Substitutions in a nanobody against a uracil-DNA glycosylase-like protein

The target is a uracil-DNA glycosylase-like domain-containing protein from Pseudomonadota.

Target sequence: MTRHASFPPVVDADTRILILGSLPGAASLAAGRYYAHPRNQFWRLLGAVIGTDLAGLPYDERLSTLIDHRVGLWDVIADAERPGSLDAAIRNHAPNDLQSLVARLPALRTIGFNGATAARIGRDQLGAWADRYRLIPLPSSSPARAASFEAKLARWQELMSR

Starting nanobody, numbered sequentially along the chain: QLQLVESGGGLVQPGGSLRLSCAASGFFIRFYQMAWVRQPHGKGLEYIATILMAFTYTYYSDSVKGRFTISRDNAKNTLYLQMNSLKPEDTAMYYCARLIPRNPHVIDYKGQGTQVTVSS

Predicted structure:
């Protein structure tokens, strides 16, 4: 009966780069943490992009470090199901929609999509707002994507272009 | 080690006010959903106020809406509950709680509590 909600966004007013995933995997849901699967390359890739050993930090310090580098996190899929009104009211009075979030991020310039599903859904959710940002589709950090770390990193480095 | 320490409870007359504090250590409250819950003697827990990690989204139960205000100071890693217009039915042990991300109906960790007694 318990419905799964998206993880809360990790952002603040200075966020310049927002990275969007699609739907957390089982390990992330069980741990209550973004990208918790030990084989997911997210923390290694992003750490290399910002020049910090993120994967070596405790989880909360990873998030604090991202915020300090003006990098934010969220997912494009808010709920996996049509929510009952009670759960939506208790969990969040604001909509889990991307336009609402980006409207509250005045410093945002770049949106990276972690995987093709995130890119497709995220562009659809942004609608007309999409023209305001530099949109970067990224190869998925998921272990299911077989590309080498170096190949993925070459694409992930585009987050910091310009 | 994760720790939540509540303070600020006490005895107060009906109509009075109290401000509860909850000092958190071992984690950064800004990244979690935090709540105040209360337990009247011999009864179950009541979720009374919740604050979401981003922005100013808050939720209040009908029993306290308009009278209580949840807030936080991320720099001090401290959660607050301002309680105004207190009533005898507000008498309870008050707990600061961290909620499980993506399942905010479930408490991940709860402090030891602070007693609030509203009596003439």
């Amino acid at each position: 009966m318990t419905r799964h909600a998206s993880f809360p966004p990790v952002v603040d007013a200075d966020t310049r780069i927002l990275i969007l995933g699609s739907l957390p995997g089982a390990a992330s849901l069980a741990a209550g943490r973004y990208y918790a699967h030990p084989r997911n390359q997210f923390w290694r890739l992003l750490g290399a992009v910002i020049g910090t050993d993120l994967a070596g930090l405790p989880y909360d310090e990873r998030l604090s470090t991202l915020i300090d580098h003006r990098v934010g996190l969220w997912d494009v899929i808010a709920d996996a199901e049509r929510p009952g009104s009670l759960d939506a009211a208790i969990r969040n009075h604001a909509p889990n929609d991307l336009q609402s979030l980006v409207a509250r991020l005045p410093a945002l310039r770049t949106i990276g999509f972690n995987g093709a599903t995130a890119a497709r859904i995220g562009r659809d959710q942004l609608g007309a707002w999409a023209d305001r940002y530099r949109l970067i589709p990224l190869p998925s950090s998921s272990p299911a994507r077989a590309a080498s770390f170096e190949a993925k990193l070459a694409r992930w480095q585009e987050l910091m272009s310009r | 080690q994760l720790q939540l320490v509540e303070s600020g409870g006490g005895l107060v007359q009906p109509g009075g006010s109290l401000r509860l504090s909850c000092a958190a250590s071992g984690f950064f409250i800004r990244f979690y959903q935090m709540a105040w819950v209360r337990q009247p003697h011999g009864k179950g827990l009541e979720y009374i106020a919740t604050i979401l990690m981003a922005f100013t989204y808050t939720y209040y139960s009908d029993s306290v809406k308009g009278r209580f205000t949840i807030s936080r100071d991320n720099a001090k890693n401290t959660l607050y509950l301002q309680m105004n217009s207190l009533k005898p039915e507000d008498t309870a042990m008050y707990y600061c709680a961290r909620l499980i991300p993506r399942n905010p109906h479930v408490i991940d960790y709860k402090g030891q509590g602070t007693q609030v007694t509203v009596s003439s």

All structures and binding effects here come from computation rather than measurement.

What does L to K at position 52, in the binder's CDR2 loop, do?

Prediction: The substitution is computed to be neutral, so the starting design stays the baseline. Neither side chain keeps a lasting contact with the target, which probably explains the tolerance. Elsewhere, binder R102 gains a hydrogen bond to the backbone of target L29.

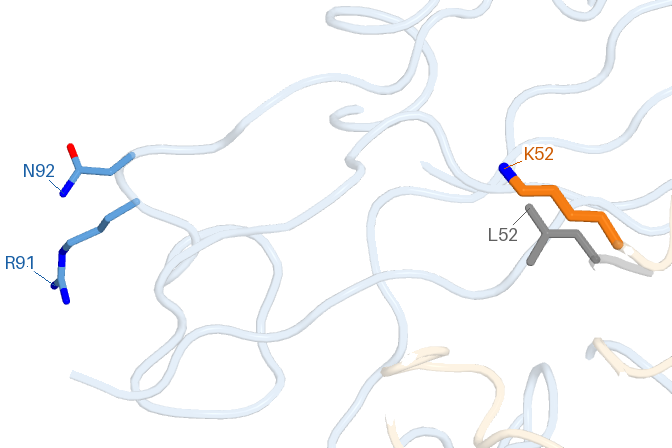
L to K at position 52, with the old side chain gray, the new one orange and target R91 and N92 blue. Only one of the repeated predictions is pictured each time, with dashes for its possible hydrogen bonds; some don't hold up in repeat predictions, and the text doesn't count them.

What about A to I at position 54 with F to M at position 55, also in CDR2?

Prediction: This is a poorer predicted binder. In the baseline, A54 grazes target P9, while F55 lies against target V11, L101 and R104. The variant cannot be placed reliably, and the added bulk cannot be separated from the lost ring.

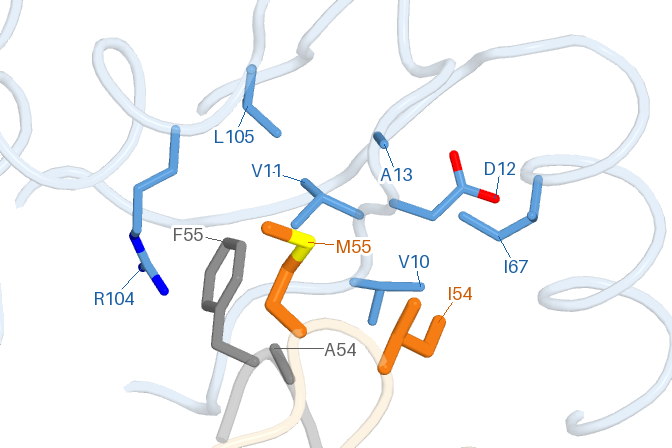
A to I at position 54 and F to M at position 55, near target V11, R104 and L105.

In CDR1, how do F to V at position 27 and F to Y at position 31 fare together?

Prediction: The pair is computed to be unfavorable. Binder F27 only brushes target D60, but F31 nestles among target V10, L63, S64 and I67. A hydroxyl may suit that largely nonpolar patch badly, though two substitutions and an uncertain pose leave the cause open.

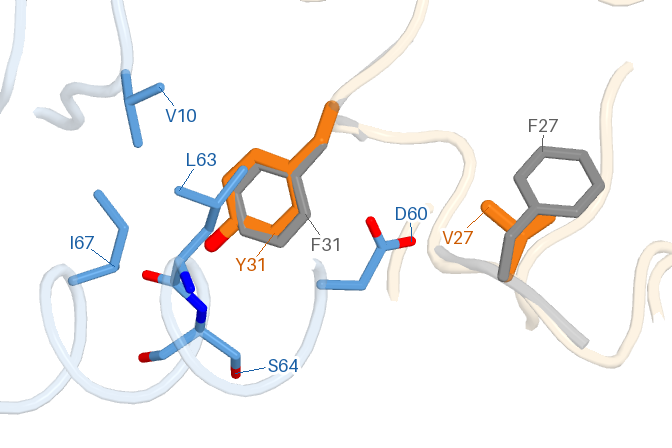
F to V at position 27 and F to Y at position 31, overlaid on the baseline pose near target V10, D60 and I67.

What follows from R to A at position 30 with Y to N at position 32, in the same loop?

Prediction: A poorer predicted binder results, with no dependable pose. Baseline R30 lightly touches target D12 and I67, and Y32 both rests against and hydrogen-bonds to target D60. Asparagine may be too short to do the same, but either substitution could be responsible.

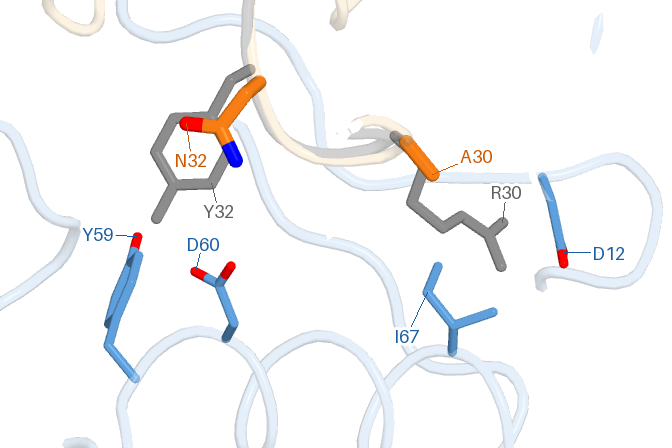
R to A at position 30 and Y to N at position 32, overlaid on the baseline pose near target D12, D60 and I67.

How does R to S at position 102, in CDR3, turn out?

Prediction: It is computed to be strongly favorable and enters the baseline. Arginine spreads over target A5, S6, F7, P24 and L29 and hydrogen-bonds to the A5 backbone. Serine touches target H4 and F7, and its own backbone bonds to that of A5. Binder F28, L52 and F55 also gain contacts with target E61, P8 and P95, respectively. A small residue may let the binder settle more comfortably.

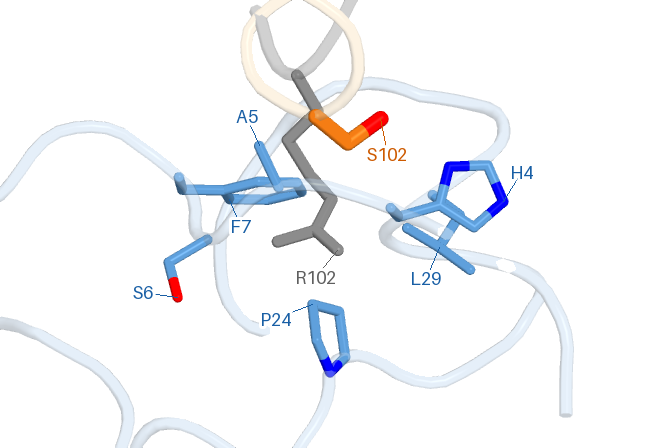
R to S at position 102, beside target H4, A5, F7 and L29.

And P to L at position 101, its neighbor?

Prediction: The variant is a far poorer predicted binder. Proline meets target F7 and G32, whereas leucine meets F7 and P8. Binder S102 loses its backbone bond to target A5, and binder L52 and Y59 lose target P8 and N92. Proline's rigid ring plausibly holds CDR3 in shape.

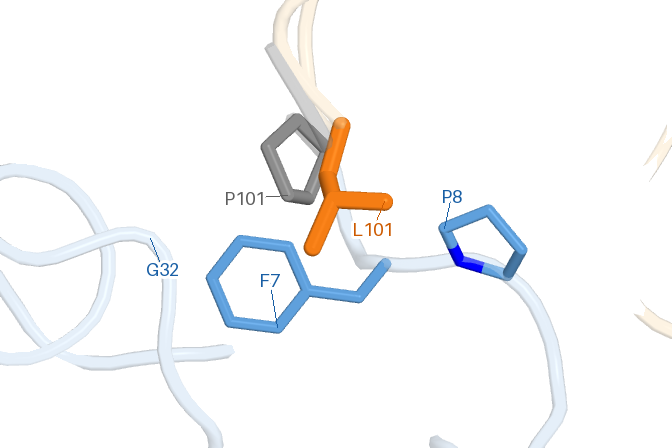
P to L at position 101, with target F7, P8 and G32.

What is the effect of Q to L at position 33, at the end of CDR1?

Prediction: This is computed to be unfavorable. A faint contact with target I90 gives way to one with P8. Binder Y47 and Y59 reach target L86, but binder F55, Y59 and P101 lose target P95, N92 and G32, respectively. The nonpolar side chain finds little to pack against, so the cost may lie in these rearrangements.

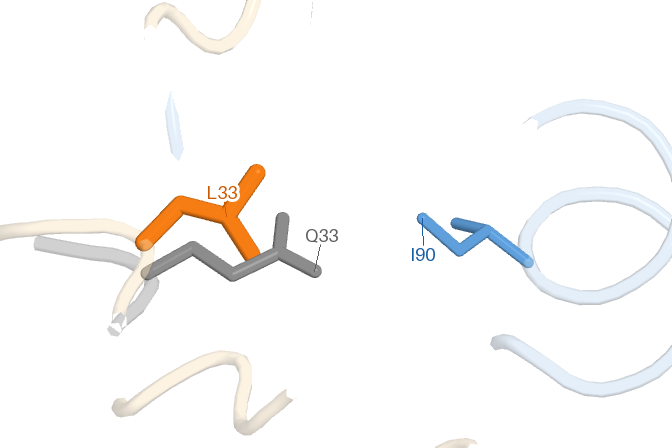
Q to L at position 33, near target I90.

How does F to Y at position 55 compare with the baseline?

Prediction: It makes a poorer predicted binder. Phenylalanine contacts target V11, P95, L101, R104 and L105. Tyrosine keeps only L101 and R104, adding a backbone hydrogen bond with the latter, while binder Y57 leaves target H93, A94 and P95. The hydroxyl seems to disturb a mostly hydrophobic fit.

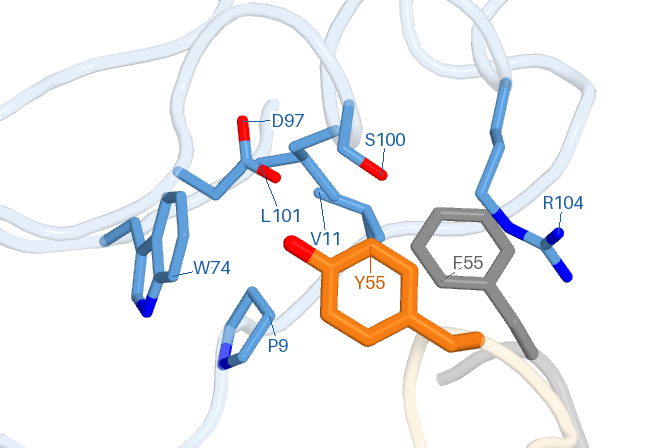
F to Y at position 55, with target V11, L101 and R104.

What if a trial combines F to L at position 31 with S to N at position 102?

Prediction: The combination is computed to be strongly unfavorable. It removes the ring that covers target V10, L63, S64 and I67, and enlarges the residue beside target H4, A5 and F7. No trustworthy pose emerges to show which matters more.

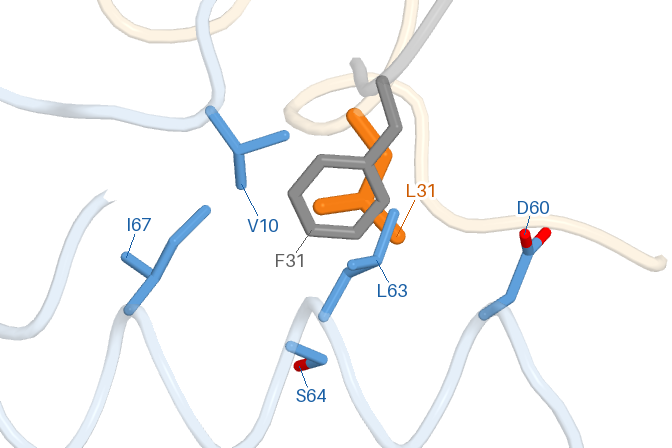
F to L at position 31, among target V10, L63, S64 and I67.

What does R to V at position 30 do on its own?

Prediction: The result is a much poorer predicted binder, whose placement is uncertain. Arginine's marginal contacts with target D12 and I67 do not explain so large an effect. Its charge may complement D12, or branched valine may alter the loop's shape.

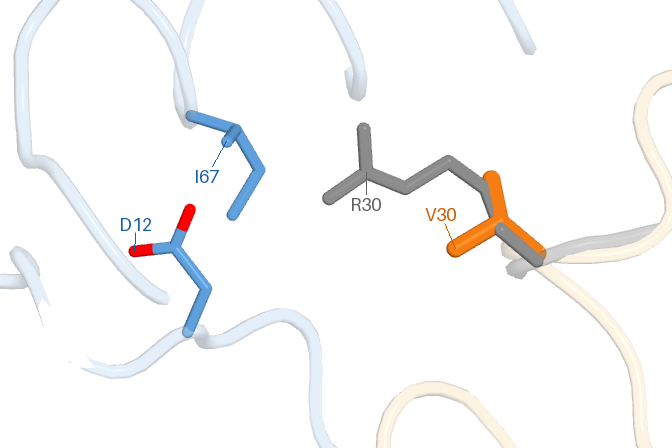
R to V at position 30, overlaid on the baseline pose near target D12 and I67.

In CDR2, what comes of T to G at position 56 with Y to D at position 57?

Prediction: This far better predicted binder becomes the baseline. Position 56 has no stable contact before or after. Binder Y57 lies along target H93, A94, P95 and R104, hydrogen-bonding to R104, whereas D57 forms a salt bridge with that arginine. The pose shifts: binder M53 and S102 gain packing against target V10 and A5, while binder L52, F55 and Y59 lose target P8, P95 and N92. Charge pairing and glycine's flexibility could both contribute, and the trial isolates neither.

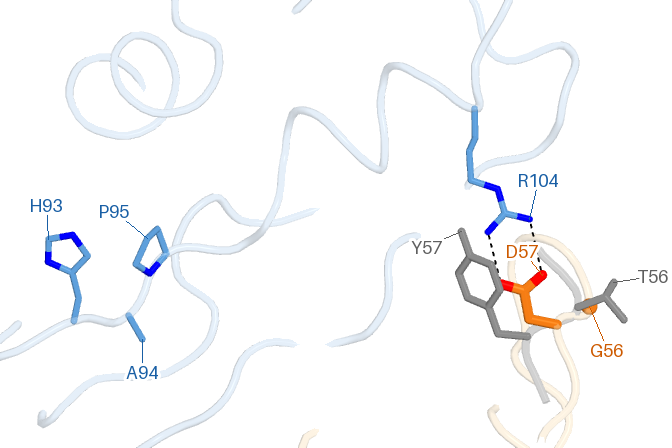
T to G at position 56 and Y to D at position 57, with target H93, A94, P95 and R104.

With G56 and D57 in the binder, how does F to Y at position 55 fare?

Prediction: Here it is computed to be strongly unfavorable. Tyrosine retains target V11, R104 and L105 and hydrogen-bonds to the R104 backbone, but loses L101. Binder M53 picks up target P9. In both settings, a new hydrogen bond apparently fails to repay lost nonpolar packing.

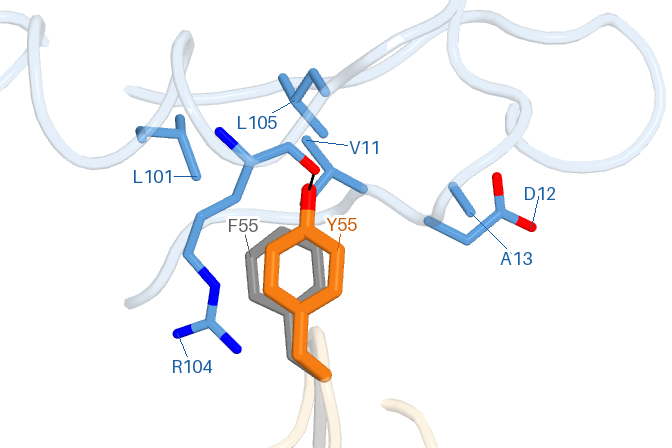
F to Y at position 55, beside target V11, L101, R104 and L105.

What happens with S to N at position 102 alone?

Prediction: Predicted binding is about the same, and serine stays. Both small polar residues contact target A5 and F7, though binder P101 loses target G32. This points toward L31 as the problem in the earlier pairing, although the baseline has since changed.

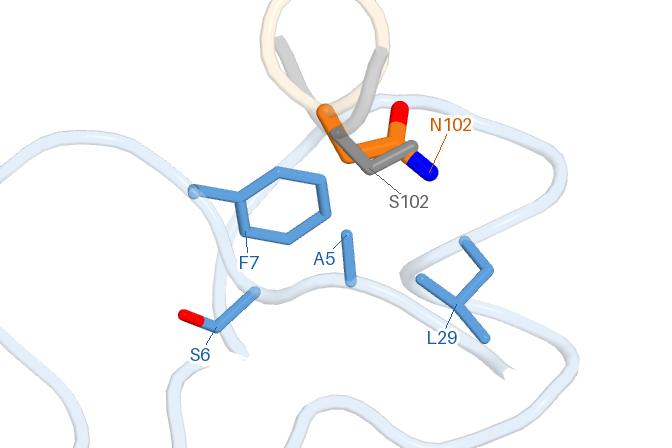
S to N at position 102, near target A5 and F7.

Back in CDR1, what about F to R at position 27 with F to Y at position 28?

Prediction: Together they give a far poorer predicted binder. Position 27 trades a glancing contact with target D60 for a salt bridge to D68. Binder Y28 still covers target D60 and E61 but lacks F28's backbone hydrogen bond to D60. As the pose shifts, binder R98 also forms a salt bridge with target D60, but M53 loses target P8 and V10, and S102 loses target A5. The new charge pairs seem not to compensate for these losses.

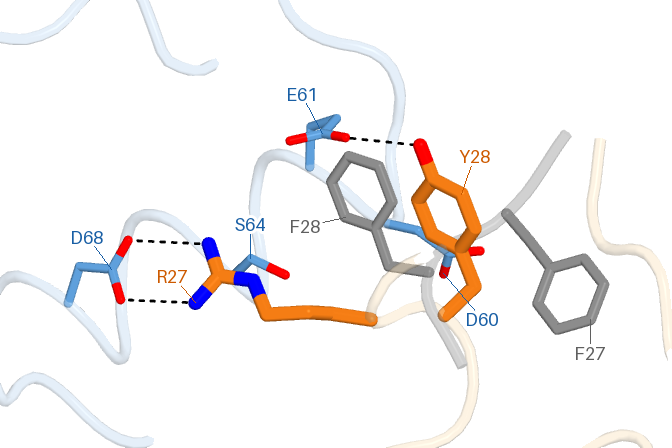
F to R at position 27 and F to Y at position 28, with target D60, E61 and D68.

How does the design respond to A to F at position 54?

Prediction: The substitution is computed to be unfavorable. Alanine skims target P9 and V11, while phenylalanine presses against P9, V10, V11 and I67. However, binder F31, M53 and F55 lose target I67, V10 and L105, respectively, suggesting that the new ring crowds its neighbors.

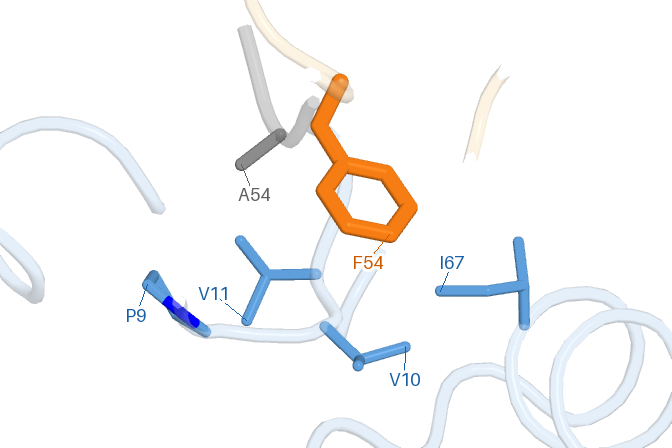
A to F at position 54, among target P9, V10, V11 and I67.

And A to W at position 54 with F to V at position 55?

Prediction: This is a much poorer predicted binder. Tryptophan reaches target P9, V11, L101 and R104, taking over part of binder F55's site, while valine keeps only target R104. Neither packs against target L105. A ring at position 54 apparently cannot stand in for one at 55, though the separate effects are unknown.

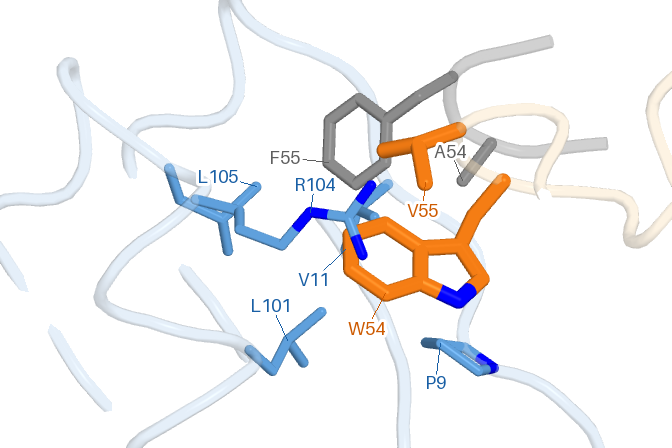
A to W at position 54 and F to V at position 55, with target P9, V11, L101, R104 and L105.

What does Q to N at position 33 do?

Prediction: It is computed to be favorable and is carried forward. Glutamine has no persistent contact in this baseline, and asparagine just grazes target P8. Binder R30 gains a hydrogen bond to the backbone of target V11. Since leucine also grazes P8, the benefit may instead come from how a shorter polar side chain settles CDR1.

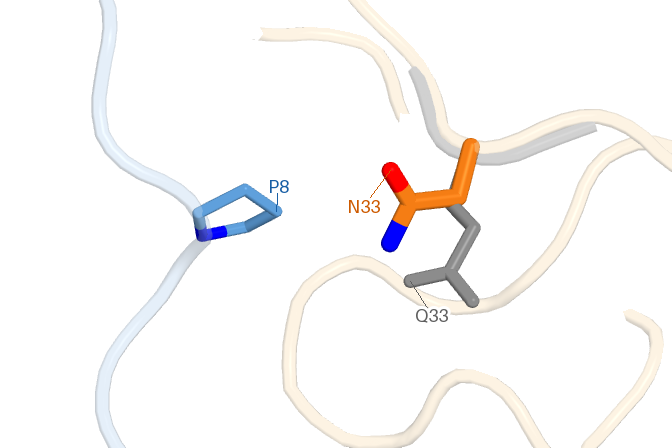
Q to N at position 33, near target P8.

In CDR3, what is the effect of N to D at position 103?

Prediction: Computed binding is essentially unchanged, and the baseline stands. Neither residue engages the target steadily, so the new charge probably has no partner there.

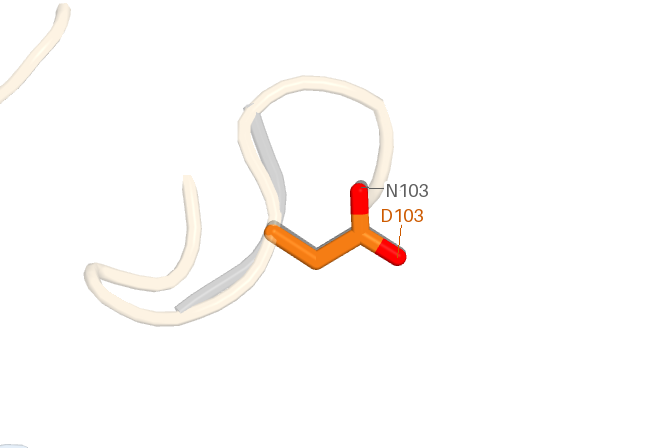
N to D at position 103, with no target residue close enough to draw.

The best design overall is a far better predicted binder than the start. It carries Q to N at position 33, T to G at position 56, Y to D at position 57 and R to S at position 102.

Its sequence: QLQLVESGGGLVQPGGSLRLSCAASGFFIRFYNMAWVRQPHGKGLEYIATILMAFGDTYYSDSVKGRFTISRDNAKNTLYLQMNSLKPEDTAMYYCARLIPSNPHVIDYKGQGTQVTVSS

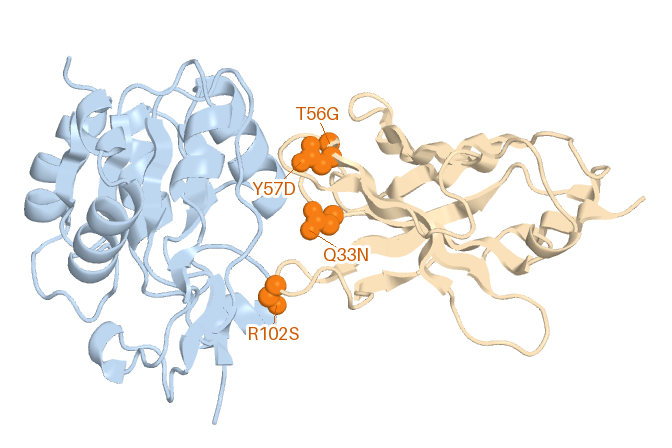
The final complex, with the target pale blue, the binder pale orange and side chains that differ from the start as orange spheres.

Against this target, the predictions favor phenylalanines on two mostly nonpolar patches: binder F31 on target V10, L63, S64 and I67, and binder F55 on target V11, L101, R104 and L105. Between them, binder M53 and a small A54 cover target P8, P9 and V10. Polar contacts flank this core. Binder F28's backbone and Y32 hydrogen-bond to target D60, binder R30 bonds to the backbone of target V11, and an acidic D57, introduced together with G56, pairs with target R104. The predictions also favor a short amide at binder position 33, proline at 101 and a small polar residue at 102, beside target A5 and F7.

They disfavor bulk at binder position 54, tyrosine at 55, valine at 30, leucine at 33 or 101, and arginine at 102. More broadly, they warn against adding a hydrogen bond, salt bridge or ring at the expense of the core's nonpolar packing.